Substitutions in a minibinder against a NIPSNAP protein

The target is a bacterial NIPSNAP domain-containing protein.

Target sequence: MIVEQRTYTLRTGCVPDFVALVRDEGLAIQKPHLGSPLGYFTSESGTLNQVVHLWGYASAADRETRRAALAADPAWQGFAPRVLPLIERMESRILIPTEFSAIGGAGT

Starting binder sequence: QIPPERAVEIAERLARLYEAGEGEPEFSGEVAAELSNMAANLVKDSSPEIRSKVRSAILRLERVMRRLGDEVNARKLKAAADILS

Computed backbone of the complex, before any changes:
């Protein structure tokens, strides 16, 4: 299992609008392709105006296949551009769970 | 109606950063391809001038990705540019 951590820095004051778009529309489009996120968070301290969300995949190849399918979905192609004006920065990091991790560890 | 200015701004910024050798760590190649695809979809029904500006910036970025040996993201960028052809 690999975990993708996505960190979006949003325009000041836009976190509630971004979360509402994801809650009301975006997540339903993503789930058929990516499954449910492992977590979806807003920042409380440190760098403000951030959303952090985590996605699990069996492998890098699985991630590529499922993200390509999402990118090809006309519903996503119509939705994703609507969040672009809210985004100042987008970062992606691939994490490898340790065997003792509650997420993706040996007992999961 | 979502204004196209953000798509032009993002696509041109990504191209300029990568042409200057400054794309990483600001935007990884994969993130740059994703944002370019979002930008292309935002302006796909815009004026020919707007579409041409965004398409041109995406193709500039594709060229840099190929020079860097990032064929996966170069292909994604070509596909994004083709939305606007």
């Amino acid at each position: 299992m690999i975990v993708e951590q996505r960190t979006y820095t949003l325009r000041t004051g836009c976190v509630p609008d971004f979360v509402a778009l994801v809650r009301d529309e975006g997540l339903a489009i993503q789930k058929p392709h990516l499954g449910s996120p492992l977590g979806y968070f807003t920042s409380e301290s440190g760098t403000l105006n951030q959303v952090v969300h985590l996605w699990g995949y069996a492998s890098a190849a699985d991630r590529e296949t499922r993200r390509a399918a999402l990118a090809a979905d006309p519903a996503w192609q119509g939705f994703a551009p609507r969040v672009l004006p809210l985004i100042e920065r987008m970062e992606s990091r691939i994490l490898i769970p340790t065997e003792f991790s509650a997420i993706g560890g040996a007992g999961t | 109606q979502i204004p196209p200015e953000r798509a032009v701004e993002i696509a041109e910024r990504l191209a300029r950063l990568y042409e200057a050798g400054e794309g990483e760590p600001e935007f990884s190649g994969e993130v740059a391809a994703e944002l370019s695809n979002m930008a292309a979809n935002l302006v796909k029904d815009s004026s020919p001038e707007i579409r041409s500006k965004v398409r041109s910036a995406i193709l500039r970025l594709e060229r840099v990705m190929r020079r860097l040996g990032d064929e996966v993201n170069a292909r994604k960028l070509k596909a994004a540019a083709d939305i606007l052809s």

Nothing here is measured in a lab: every structure and every outcome is a computer prediction.

What do p.Pro3Asp and p.Phe27Tyr do to the starting binder?

Result: The variant ranks far lower, and the model cannot place it reliably. Originally, Pro3 in helix 1 has no lasting contact, and loop residue Phe27 only grazes target Glu88 and Met90, so the contacts do not explain the drop.

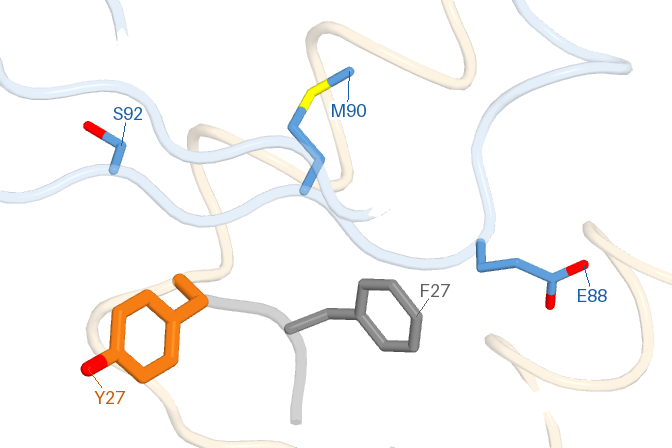
The p.Phe27Tyr substitution overlaid on the earlier pose, with the old side chain gray, the new one orange, and target Glu88, Met90 and Ser92 blue. Only one of the repeated predictions is pictured each time, with dashes for its possible hydrogen bonds; only those that persist from model to model count as bonds in the text.

How does p.Phe27Trp fare with p.Glu34Asp?

Result: It scores far below the start, with no dependable pose. Glu34 in helix 2 forms salt bridges with target Arg6 and Arg67. The shorter aspartate may not reach them, or the tryptophan may crowd the loop.

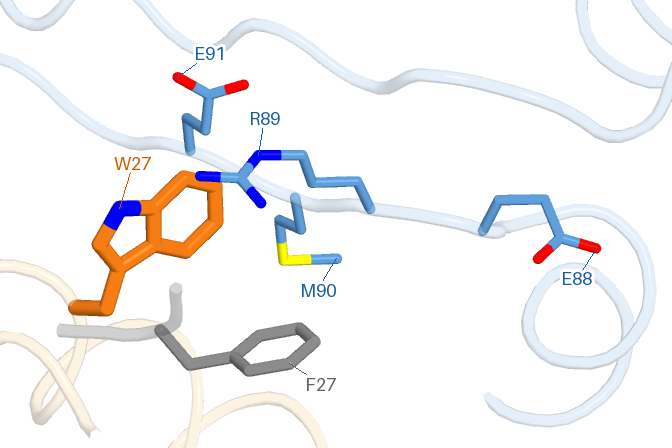
Overlay of p.Phe27Trp on the earlier pose, near target Glu88, Arg89 and Met90.

What about p.Glu26Asp with p.Met38Gln?

Result: By the model, binding is much less likely and the placement uncertain. Loop residue Glu26 pairs with target Arg89, while Met38 in helix 2 rests against target Ala80 and Leu84. A shorter acid or an amide on that nonpolar patch could be responsible.

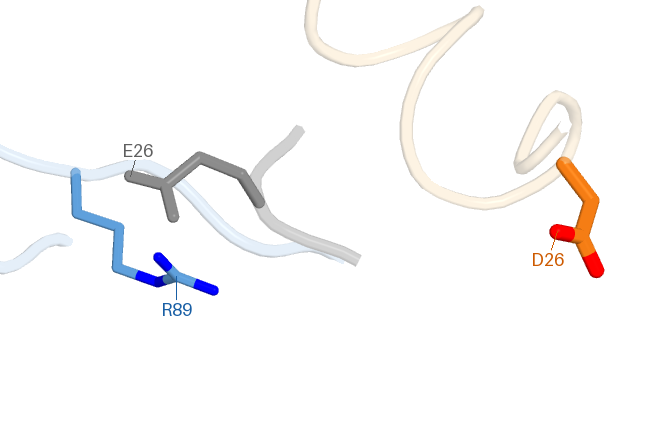
Overlay of p.Glu26Asp on the earlier pose, beside target Arg89.

What does p.Val31Asn do alone?

Result: It ranks far below the start. Val31 in helix 2 lies against target Met90 and Glu91. Losing that packing may matter here, but the complex is too uncertain to show what asparagine does instead.

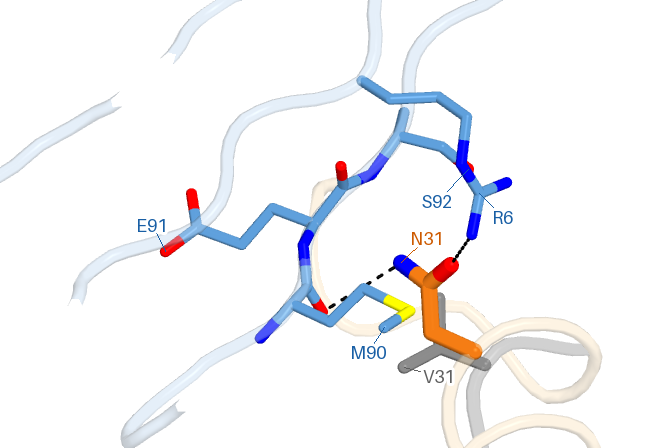
The p.Val31Asn substitution among target Arg6, Met90, Glu91 and Ser92.

How do p.Glu30Asp and p.Val31Trp compare with the start?

Result: They score far below it, without a settled pose. Shortening Glu30 in helix 2 may break its salt bridge to target Arg63, and tryptophan may overfill valine's place beside target Met90.

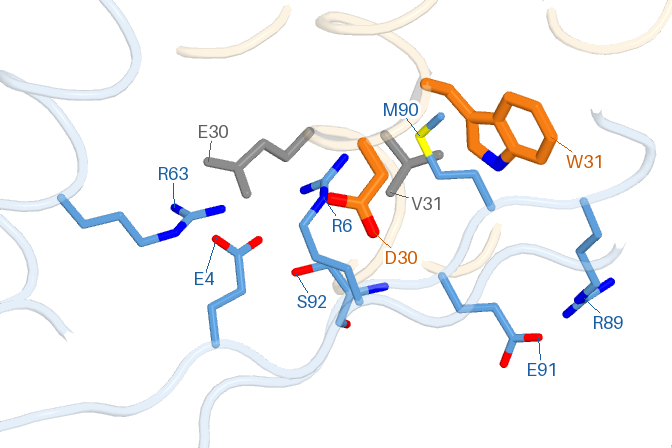
Overlay of p.Glu30Asp and p.Val31Trp on the earlier pose, near target Arg63, Met90 and Glu91.

What if p.Phe27Tyr comes with p.Arg66Lys?

Result: This step ranks far lower and yields no reliable complex. Arg66 in helix 3 has no regular target partner, so suspicion falls on the added hydroxyl at position 27, though it is not tested alone.

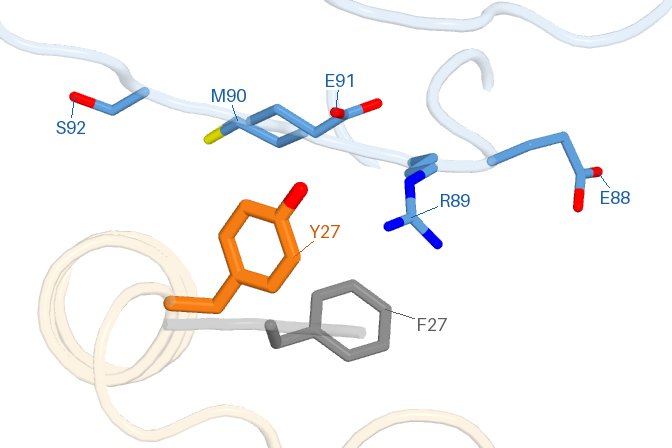
Overlay of p.Phe27Tyr on the earlier pose, near target Glu88, Arg89 and Met90.

What follows from p.Ile2Val and p.Phe27Arg?

Result: The model finds binding much less likely and leaves the pose unresolved. Ile2, in the opening loop, leans on target Arg82 and Pro85. Valine offers less surface there, while arginine puts a charge where a ring sits near target Met90; either could hurt.

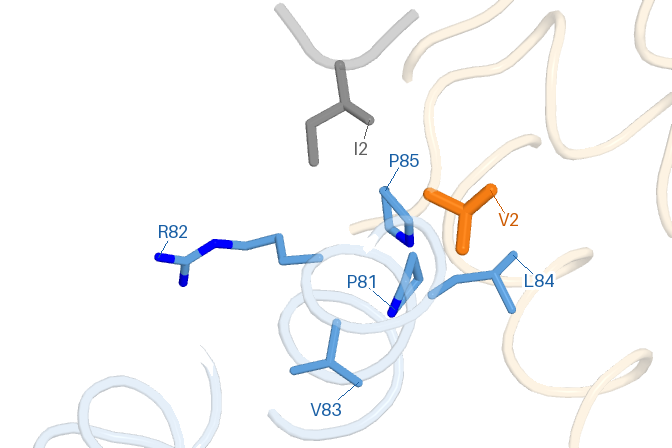
Overlay of p.Ile2Val on the earlier pose, near target Arg82 and Pro85.

Where do p.Glu30Ile and p.Asn41Gln rank?

Result: Far below the start, with no trustworthy placement. Isoleucine removes a negative charge near target Glu4 and Glu64, but also forfeits the bridge to target Arg63. Glutamine lengthens a helix 2 side chain that meets target Gln77 and Pro81. Their effects cannot be separated.

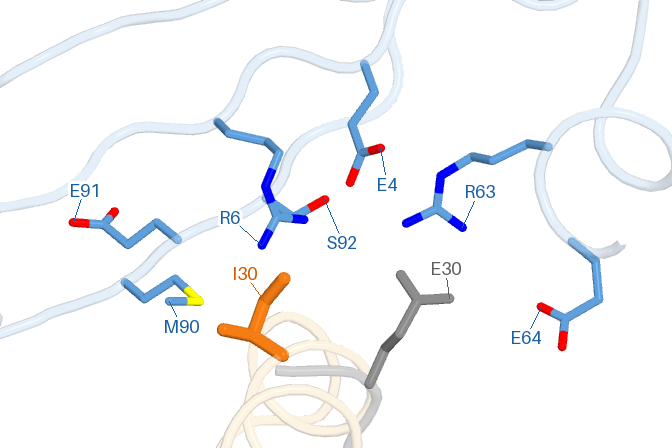
Overlay of p.Glu30Ile on the earlier pose, near target Glu4, Arg63 and Glu64.

And p.Arg13Asn with p.Glu26Asp?

Result: The pair scores far below the start, which remains the best design so far, and its pose is uncertain. Arg13 in helix 1 only brushes target Glu88. Both variants with Asp26 fall, suggesting, without proof, that shortening the acid disturbs its pairing with target Arg89.

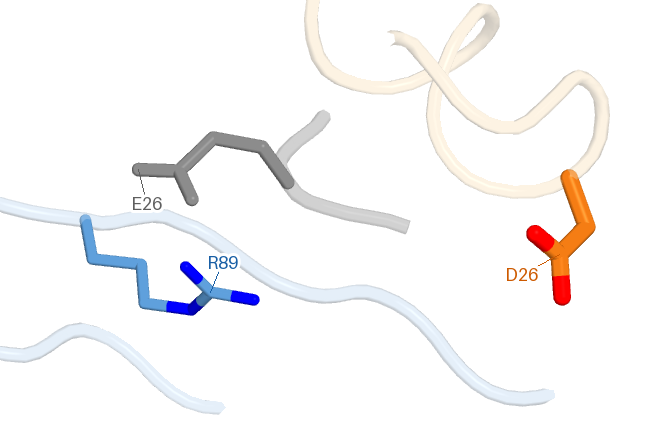
The p.Glu26Asp substitution laid onto the earlier pose, with target Arg89.

What happens when p.Pro3Asp and p.Val31Asn are combined?

Result: The design ranks higher, and both substitutions are kept. Asp3 now touches target Pro85. Asn31 retains valine's packing against target Met90 and hydrogen-bonds to its backbone and to target Arg6 and Ser92, as an amide that both donates and accepts can.

Elsewhere, binder Arg13 and Glu26 gain hydrogen bonds to the backbone of target Glu88 and Met90, respectively, and Phe27 settles against Met90. Binder Ile2 leaves target Arg82, and the salt bridges from Glu26 to target Arg89 and Lys76 to target Glu64 disappear. Since Asn31 alone ranks far lower, its benefit appears to depend on Asp3.

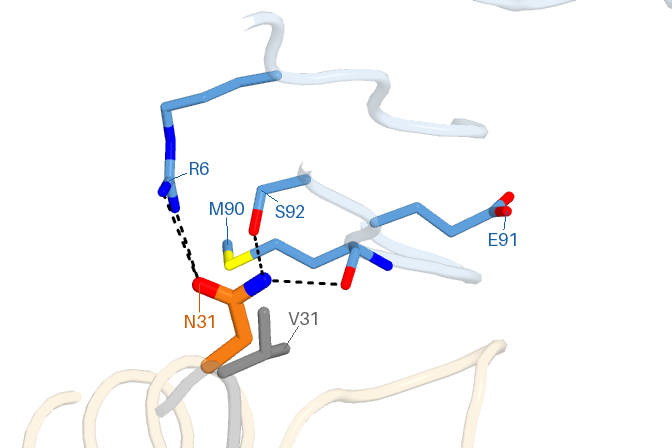
The p.Val31Asn substitution with target Arg6, Met90, Glu91 and Ser92.

On that design, what do p.Pro4Glu and p.Val72Lys do?

Result: Predicted binding becomes more likely, and both carry forward. Binder position 4 in helix 1 makes no steady contact before or after. In helix 4, lysine replaces an uninvolved valine and forms a salt bridge with target Glu64, a plausible but unisolated source of the gain.

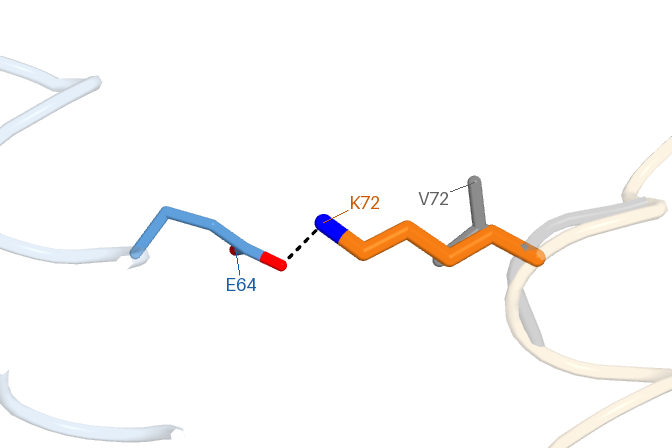
The p.Val72Lys substitution beside target Glu64.

How about p.Ile10Tyr with p.Met38Ala?

Result: This ranks far below the best design so far and cannot be placed with confidence. Ile10 in helix 1 and Met38 both cover target Leu84. Tyrosine may crowd that hydrophobic patch, while alanine may leave it partly bare.

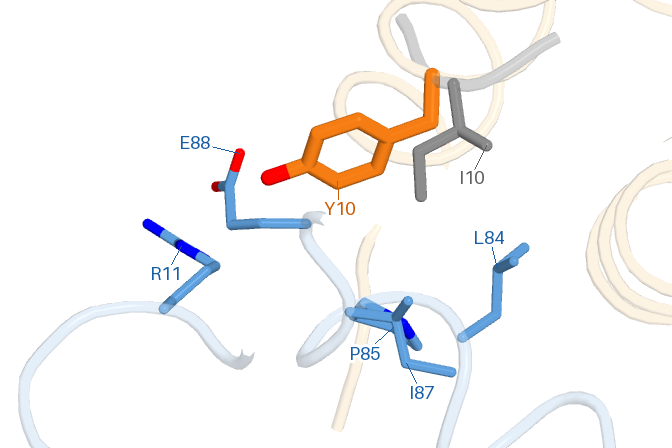
Overlay of p.Ile10Tyr on the earlier pose, near target Leu84, Pro85 and Ile87.

Does p.Ile2Thr matter?

Result: It scores above the best design so far and is kept. Neither residue holds a target contact in this background, so contacts offer no explanation. A small polar residue may simply suit the chain's end.

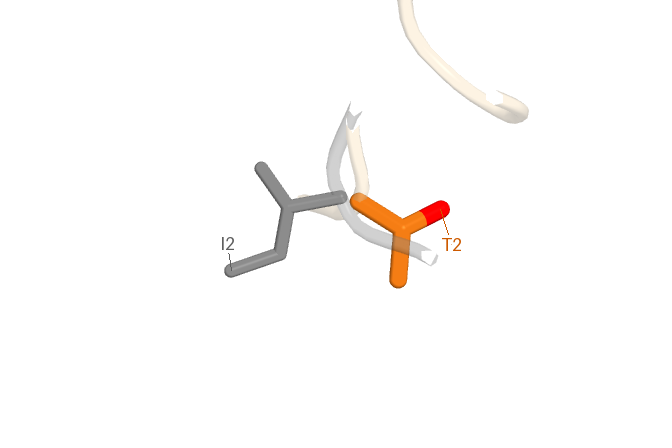
The p.Ile2Thr substitution, with no target residue near enough to draw.

What comes of p.Ile10Met and p.Asn41Tyr?

Result: The pair ranks higher and is retained. Where Asn41 by now only skims target Gln77 and Pro81, tyrosine lies against both and hydrogen-bonds to Gln77. Met10 touches target Leu84 more lightly than isoleucine does, and binder Arg6 loses hydrogen bonds to the backbone of target Pro85 and Ile87 and a salt bridge to Glu88. The ring's fit may outweigh those losses, though neither substitution is tested alone.

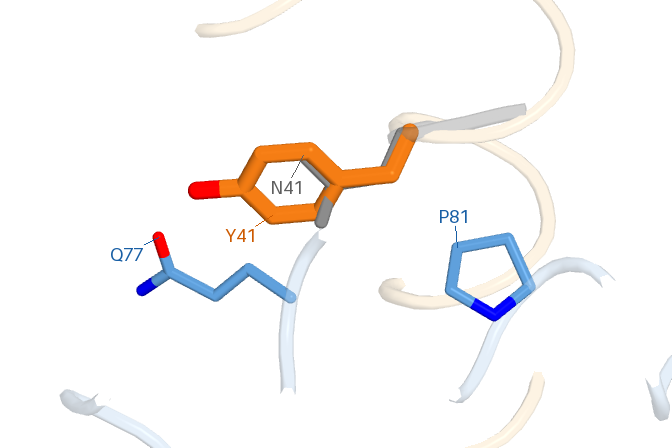
The p.Asn41Tyr substitution with target Gln77 and Pro81.

What is the effect of p.Met10Lys with p.Leu35Thr?

Result: By the model, this variant is much less likely to bind. Lys10 meets target Leu84 and hydrogen-bonds to the Ile87 backbone. But Leu35 in helix 2 covers target Leu84, Ile87 and Met90, whereas threonine hardly reaches Leu84 and Met90. Despite some new packing elsewhere, Asn31 loses its bonds to target Arg6 and Ser92, and Arg13 its bond to target Glu88. Reduced hydrophobic cover may loosen this network.

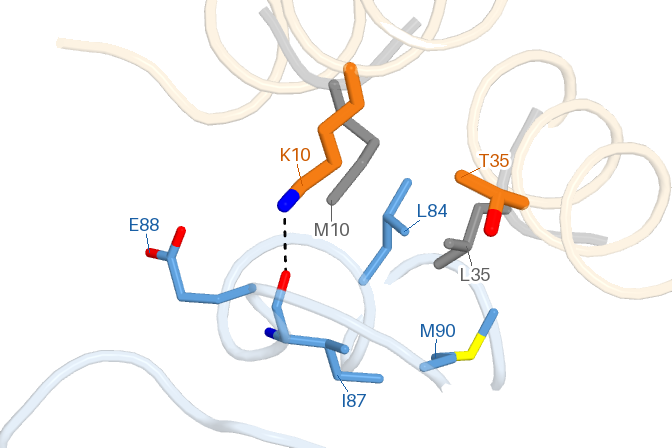
The p.Met10Lys and p.Leu35Thr substitutions with target Leu84, Ile87, Glu88 and Met90.

How do p.Ser28Gln and p.Leu42Tyr fare?

Result: They score below the best design so far. Loop residue Gln28 hydrogen-bonds to target Ser92, which serine scarcely touches. In helix 2, Tyr42 keeps leucine's contacts with target Pro81 and Pro85 but loses Leu84, and Lys72 stops packing against target Glu64. The lost packing may cost more than the new bonds return.

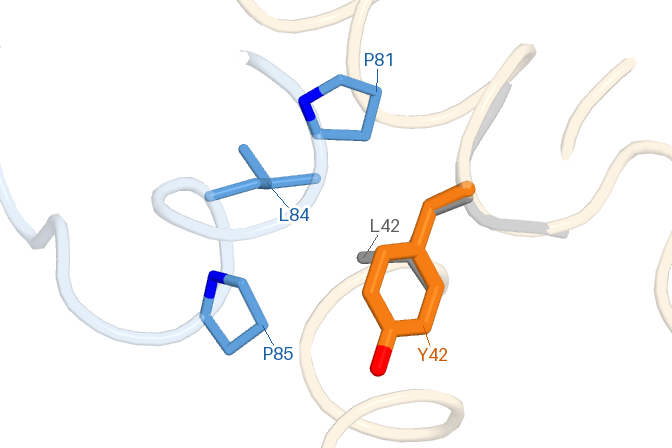
The p.Leu42Tyr substitution with target Pro81, Leu84 and Pro85.

What if the binder takes p.Arg6Tyr and p.Glu26Trp?

Result: It ranks lower, and neither is kept. Tyr6 in helix 1 removes a positive charge near target Arg11, reaches Leu84 and hydrogen-bonds to the Ile87 backbone. Trp26 extends its position's contact from target Arg89 to Glu91. These apparent gains do not explain the decline, though binder Leu35 losing target Leu84 might.

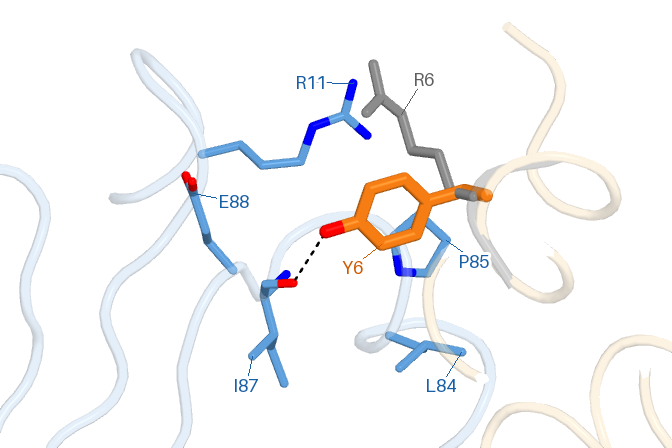
The p.Arg6Tyr substitution with target Arg11, Leu84, Pro85 and Ile87.

The best design overall ranks far above the start and carries p.Ile2Thr, p.Pro3Asp, p.Pro4Glu, p.Ile10Met, p.Val31Asn, p.Asn41Tyr and p.Val72Lys.

Final binder sequence: QTDEERAVEMAERLARLYEAGEGEPEFSGENAAELSNMAAYLVKDSSPEIRSKVRSAILRLERVMRRLGDEKNARKLKAAADILS

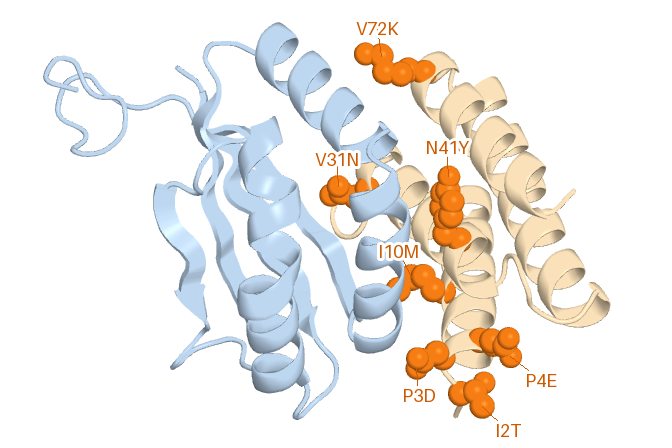
The whole final complex, with the target pale blue, the binder pale orange and side chains that differ from the start as orange spheres.

What does this target want from a binder?

The predictions favor an interface carried by helix 2. Sizeable nonpolar side chains, Leu35, Met38 and Leu42, cover the target patch around Leu84, with aromatic Tyr41 against target Gln77 and Pro81. Beside them, Glu30 pairs with target Arg63, and Glu34 with target Arg6 and Arg67. The amide of Asn31 links target Arg6, Met90 and Ser92, but is favored only in designs that also have Asp3. At the edges, the favored design has a positive Lys72 facing target Glu64 and a small polar Thr2.

The predictions argue against shortening the acids at binder positions 26, 30 and 34, replacing Phe27, putting large aromatics at 10, 26, 31 or 42, and making 35 or 38 small or polar. These warnings all come from paired substitutions, so each is tentative for any single position.